# A nanobody against a helical face of tRNA (adenine22-N1)-methyltransferase

The starting design is a 121-residue nanobody that lies across a helix of the Bacillota tRNA (adenine22-N1)-methyltransferase, holding it between CDR2, CDR3 and part of the framework. All the structures and binding effects described here are computed predictions, and none has been measured.

Target sequence: MIKLSNRLQALFEWCDGEVIADIGCDHGYISLKLAQEKGKKVYACDVAQGPLQRARTLFEKEEADICCLLMNGIVNLPDDVDQILIAGMGGQLMISILEDGKEKASHLQSMILSPHKDAPDLRKYLIDHHFRIVKERTIKEGNHFYPILYVMHGKQERSVLKDYYGYHMIEDEEYKQFVDHEYKKWKALELSVPASQFKEGEKRLKLLEQIRTKRSC

Starting binder: DVQLVESGGGLVQPGGSLRLSCAASGFTFDDATMGWFRQAPGKEREFIGAIFWFDGEKWYAVSEKGRFTISRDNSKNTLYLQMNSLRPEDTAVYYCARIDVDSSGTATLYWGQGTLVTVSS

Numbering runs sequentially along each chain and follows no antibody scheme. In CDR2, binder F52 rests on target K185, W186 and L189, while binder W59 spans target W186, L189, V193, F198 and E200. Binder D55 and E57 both form salt bridges with target K185. From CDR3, I99, V101 and A107 surround target A188, and L109 meets target S192. The binder's framework adds F37 and F47, against target S192 and V193 respectively.

## CDR2 and the central helix

Carrying D55L, the binder is predicted to bind worse than the running best, here the starting design. Binder D55 pairs with target K185, although it also sits near the like charge of target E182. Leucine can neither attract the one nor repel the other, and the result suggests that the attraction matters more. The mutant has no reliable docked structure and is set aside.

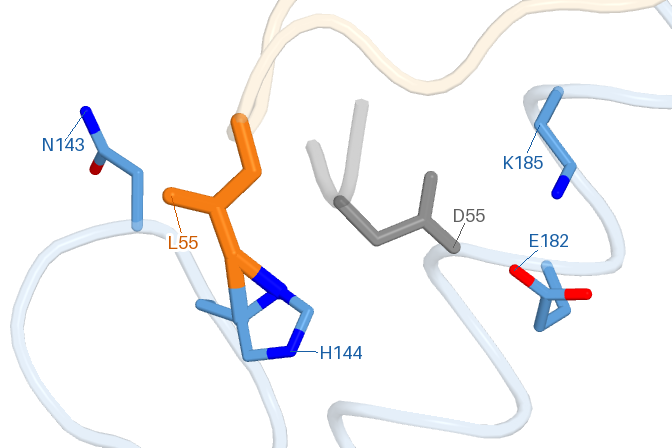
Binder D55L, with the old side chain in gray, the new one in orange, and target N143, H144, E182 and K185 in blue. Only one of the repeated predictions is pictured each time, with dashes for its possible hydrogen bonds; only those that persist from model to model count as bonds in the text.

F52Y with D55Q, compared with the running best, is predicted to reduce affinity sharply. One replacement adds a hydroxyl to the ring lying on target K185, W186 and L189, and the other neutralizes a partner of K185. The lost charge is a plausible cost, but the mutant cannot be placed with confidence and the two effects cannot be separated.

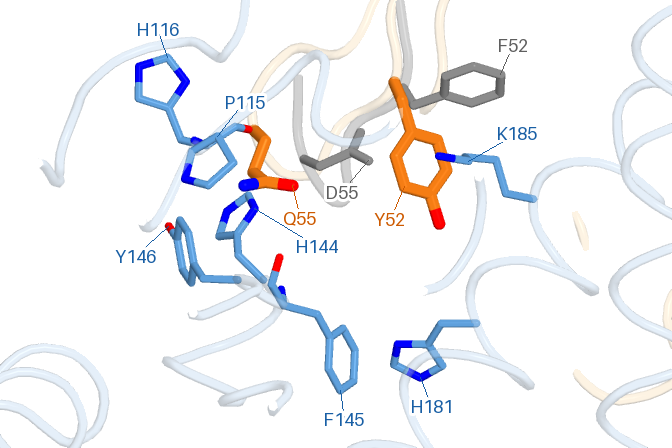
Binder D55Q and F52Y, laid onto the earlier design's pose, with target P115, H116, H144, F145, Y146, H181 and K185.

F52V with I99F likely makes the nanobody a much looser binder than the running best. Valine offers less surface to target K185, W186 and L189, while phenylalanine brings a rigid ring to where isoleucine fits against target A188 and L189. A gap in one place and crowding in the other would explain it, though no dependable pose confirms either.

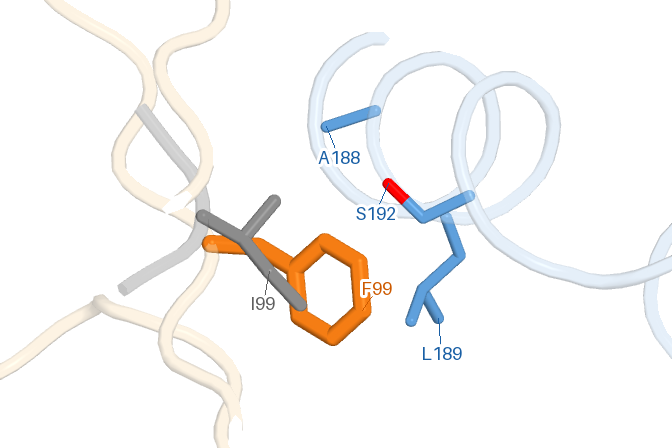
Binder I99F with target A188, L189 and S192.

Carrying F52Q, F54N and A107V, the binder is expected to bind worse than the running best. Two rings that cover target K185 become polar amides, and the small side chain facing target A188 and L191 grows. Lysine has a long hydrocarbon stem, so uncovering it may be costly, but the new contacts are uncertain.

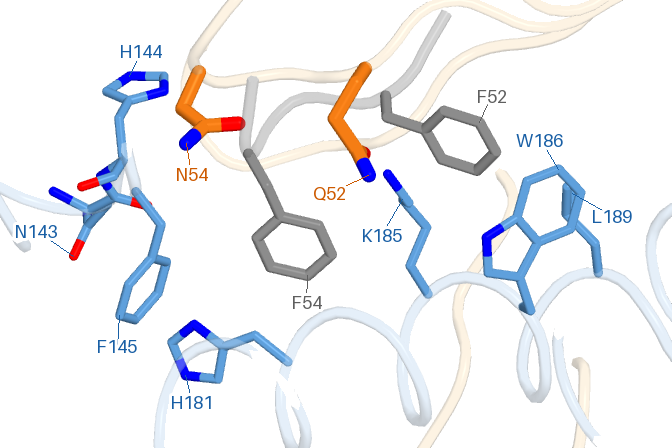
Binder F54N and F52Q, laid onto the earlier design's pose, with target N143, H144, F145, H181, K185, W186 and L189.

The combination of F52W, W59S and V101I is predicted to leave affinity far below that of the running best. Serine cannot reproduce the broad cover of binder W59, and a larger ring at 52 apparently does not compensate. V101I adds a carbon near target K184 and A188. The mutant finds no convincing position on the target.

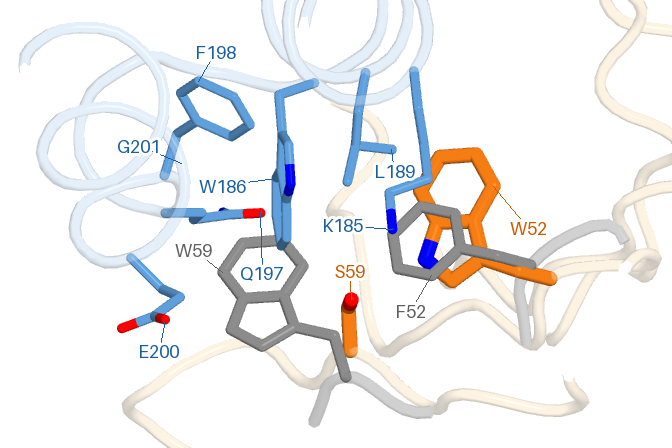
Binder W59S and F52W with target K185, W186, L189, Q197, F198, E200 and G201.

F52D with W59R likely makes for a far looser binder than the running best. Both original rings touch target W186 and L189, and both become charged. The docking is unresolved, but stripping water from two charges to lay them on a hydrophobic patch should be expensive.

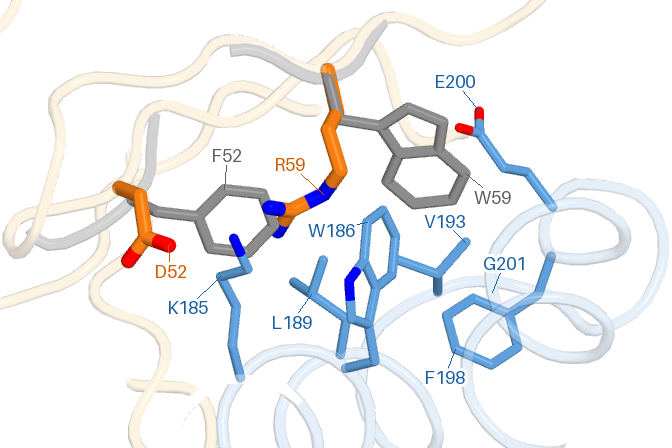
Binder W59R and F52D, laid onto the earlier design's pose, with target K185, W186, L189, V193, F198, E200 and G201.

With W59L and A107V, the binder is modelled as binding worse than the running best. Leucine stays hydrophobic but lacks tryptophan's reach and its hydrogen bond to target E200. Valine may also crowd target A188 and L191. Without a trustworthy pose, either could be responsible.

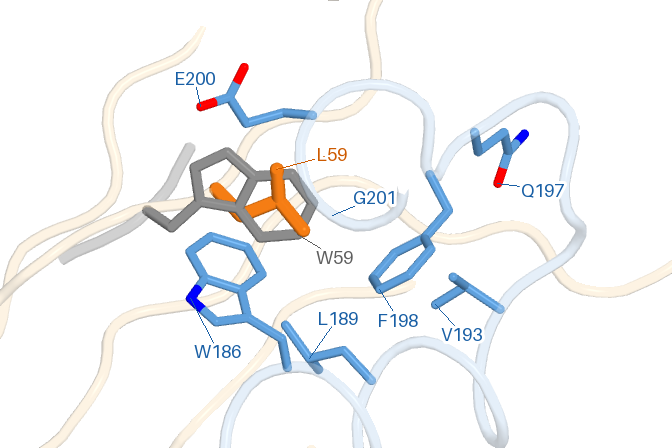
Binder W59L with target W186, L189, V193, Q197, F198, E200 and G201.

F52D with V101I, compared with the running best, is predicted to reduce affinity greatly. Binder W59 is intact this time, yet the mutant again has no settled placement. A carboxylate beside target W186 and L189 seems a likelier cause than a slightly longer aliphatic side chain beside target K184 and A188.

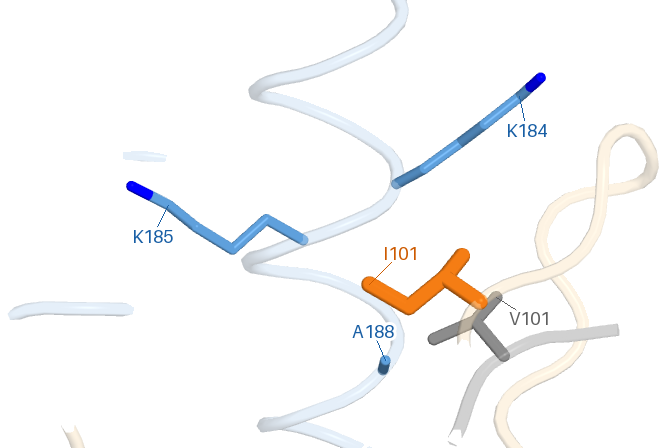
Binder V101I with target K184, K185 and A188.

F52M with I99L likely leaves the binder much looser than the running best. Both replacements keep hydrophobic character around target L189, but one exchanges a flat ring for a flexible chain and the other moves a branch point. Shape may therefore matter as well as hydrophobicity, although the new geometry is uncertain. The starting design remains the running best.

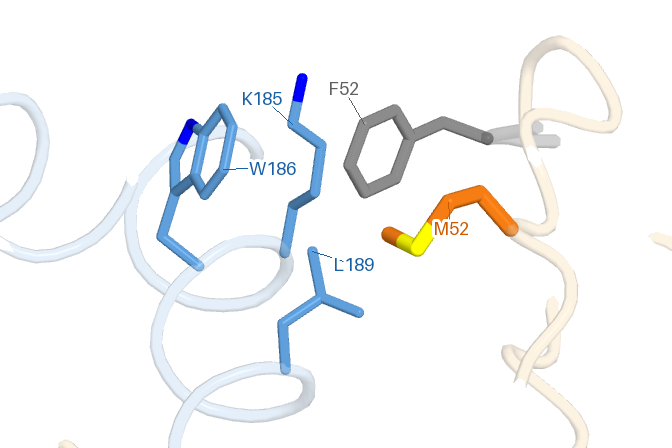
Binder F52M with target K185, W186 and L189.

## CDR3 and the edges of the site

Carrying V101I and D102K, the binder is predicted to bind like the running best. Binder I101 keeps target A188 and touches target K187 in place of K184. Binder position 102 makes no lasting contact with either charge, which may be why the reversal is tolerated. Elsewhere, binder F54 gains target N143 and binder W59 loses target V193. Neither replacement is kept.

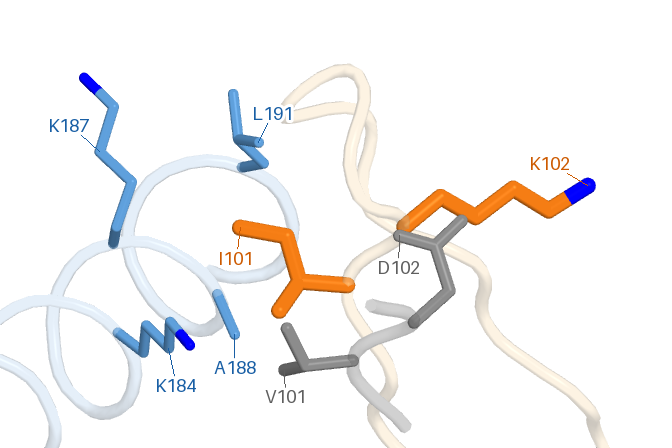
Binder V101I and D102K with target K184, K187, A188 and L191.

F54Q with L109W is predicted to reduce affinity relative to the running best. Binder Q54 trades the ring's contact with target K185 for a hydrogen bond to the backbone of target F145, while binder W109 stays on target S192 and adds a hydrogen bond to it. However, binder V101 and A107 lose target A188 and L191 respectively. The new polar bonds apparently do not repay the lost packing.

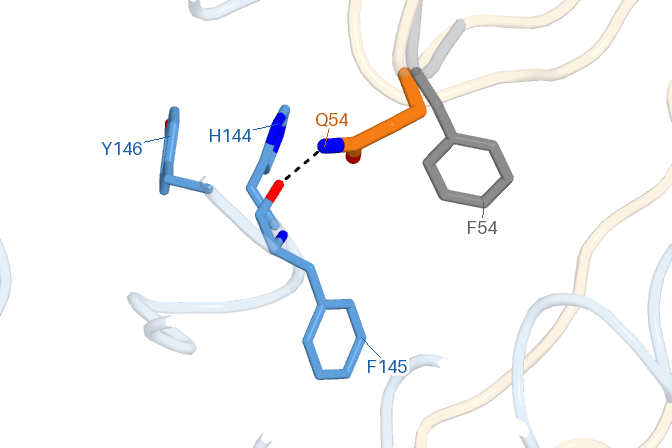
Binder F54Q, with the old binder laid onto the new pose, beside target H144, F145 and Y146.

Together, I99V, D102E and L109F likely make a tighter binder than the running best. The nanobody settles into a different position, with F109 against target L191, whereas leucine met S192. Binder V99 keeps target A188 but not L189, and binder E102 only grazes target Y183 and K184.

Binder T33, F47 and F54 gain target A188, S192 and N143 respectively, and binder E57 moves away from the like charge of target E182. In exchange, binder F47 loses its backbone hydrogen bond to target Q197, and binder W59 leaves target W186. The benefit may lie in this overall reseating, and no one replacement can be credited. All three are carried forward.

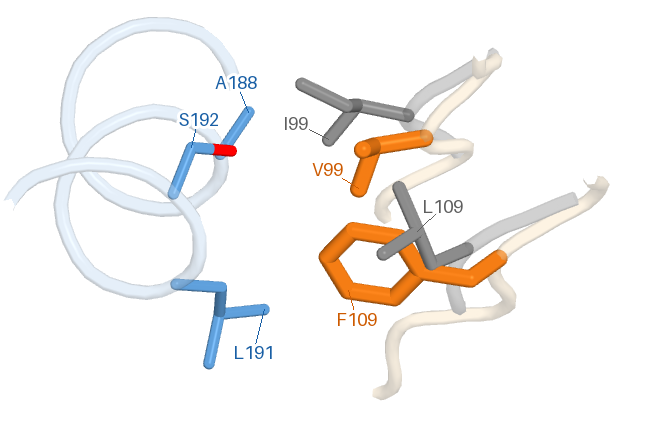
Binder I99V and L109F, with the old binder laid onto the new pose, beside target A188, L191 and S192.

## CDR2 around target K185

Carrying F52Y, the binder is predicted to bind better than the new running best. In this pose, binder F52 touches only target K185. Tyrosine retains that contact, extends to target H181 and K184, and hydrogen-bonds to H181, so its hydroxyl has a polar partner. Binder W53 also reaches H181, binder D55 regains its salt bridge to K185, and binder F47 gains target L189, although binder T33 and W59 lose target A188 and V193.

The same replacement fared badly alongside D55Q in the starting design, so its value probably depends on the pose, the neighbouring charge or both. Here it joins the running best.

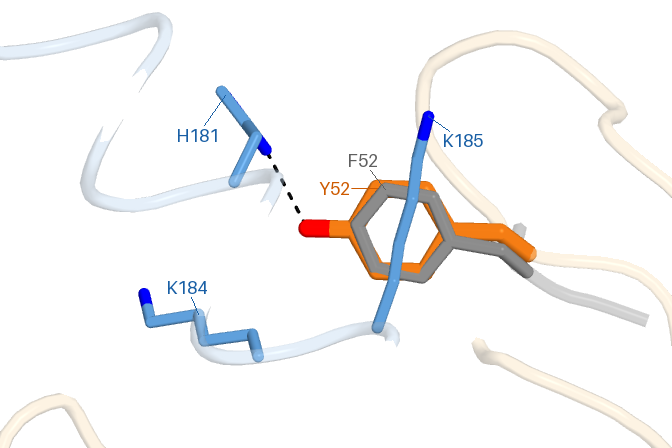
Binder F52Y with target H181, K184 and K185.

D55L, compared with this running best, is predicted to reduce affinity severely. The salt bridge to target K185 disappears, and leucine merely brushes target H144. Firmer contact between binder V99 and target A188 does not make up for it. This single replacement has now lost ground in two backgrounds, which argues that the charge pair matters, and D55 stays.

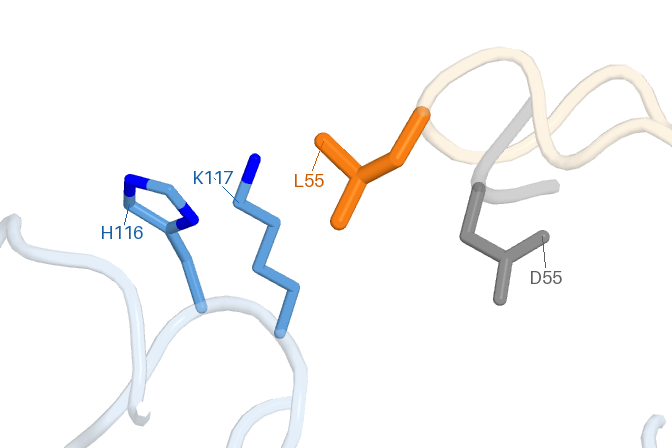
Binder D55L, with the old binder laid onto the new pose, beside target H116 and K117.

Y52Q likely makes the binder looser than the running best. Glutamine still touches target H181 but loses the hydrogen bond and the contacts with target K184 and K185. Binder W53 leaves H181, and the salt bridge from binder D55 goes too. A new hydrogen bond from binder D31 to H181 is not enough, suggesting that the ring both supplies surface and positions its neighbours. Tyrosine is retained.

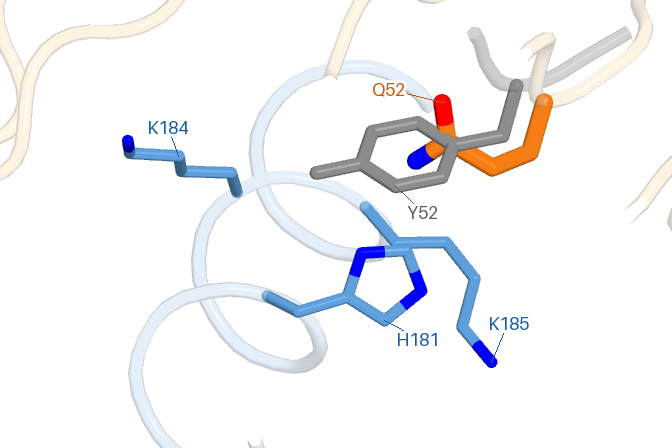
Binder Y52Q with target H181, K184 and K185.

Carrying Y52F, W53R and F109Q, the binder is expected to bind about as well as the running best. It moves to an arrangement resembling the start, with F52 on target K185, W186 and L189, and Q109 on target S192 instead of L191. Binder R53 scarcely reaches target H181, where tryptophan rested. Binder F47 gives up target L189 and S192 but recovers its backbone bond to Q197, while binder F37 and A50 gain target V193 and L189. The gains seem to offset the losses, and the running best is unchanged.

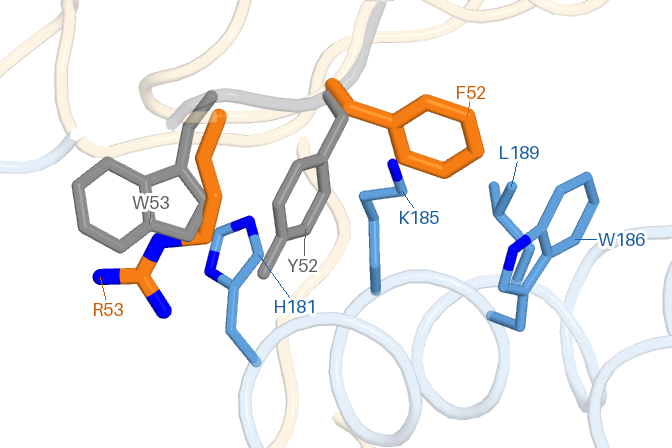
Binder Y52F and W53R, with the old binder laid onto the new pose, beside target H181, K185, W186 and L189.

## CDR3 along the helix

V99I with S103D, compared with the running best, is predicted to enhance affinity. Isoleucine sits against target A188, which valine by now only skims. Binder D103 exchanges serine's hydrogen bond to target D180 for a salt bridge with target K184, and keeps the backbone hydrogen bond to target R212. Fuller packing and the added charge pair could both contribute, and both replacements are kept.

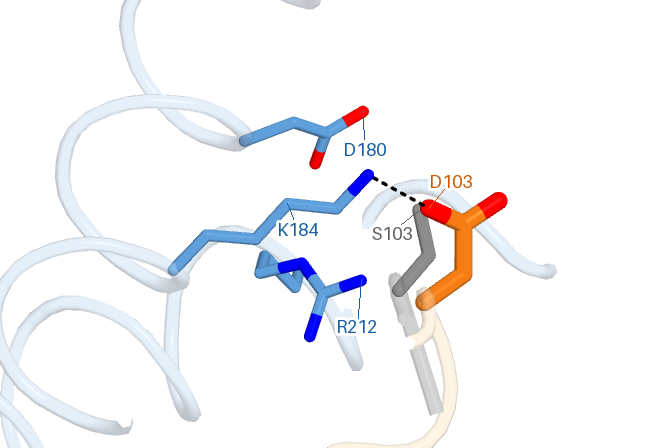
Binder S103D with target D180, K184 and R212.

## The whole interface

This last mutant ranks best in the series, with a confidently modelled interface and predicted binding far better than the start. It differs from the starting design by F52Y, D102E, S103D and L109F, position 99 having returned to isoleucine.

Final binder: DVQLVESGGGLVQPGGSLRLSCAASGFTFDDATMGWFRQAPGKEREFIGAIYWFDGEKWYAVSEKGRFTISRDNSKNTLYLQMNSLRPEDTAVYYCARIDVEDSGTATFYWGQGTLVTVSS

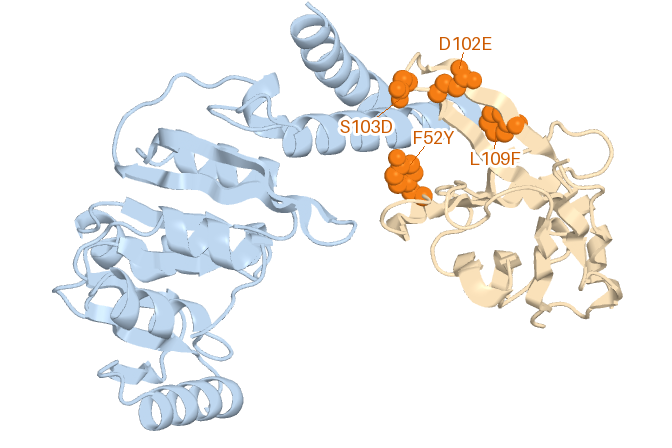
The final complex, with the target in pale blue, the binder in pale orange, and the side chains that differ from the start as orange spheres.

The predictions favor a binder that covers the target helix from H181 to S192 with aromatic and aliphatic side chains and meets its lysines with acids. In CDR2, that means tyrosine at 52, reaching target H181, and acids at 55 and 57 beside target K185. It also means F54 against target K140, N143, F145 and H181, and W59 over target K185 and L189. The evidence is firmest for binder Y52 and D55, where single replacements isolate the effect.

In CDR3, the favored pattern is aliphatic side chains at 99 and 101 around target A188, aspartate at 103 facing target K184, and A107 and F109 on target L191, though these preferences come from combined replacements. Framework F37 and F47 cover the end of the helix near target S192, while binder 102 contributes little direct contact.

The predictions disfavor removing the charge at binder 55, putting a nonaromatic residue at 52, and combinations that strip the rings from 54 or 59. They also suggest that extra hydrogen bonds are a poor trade when they cost packing along the helix.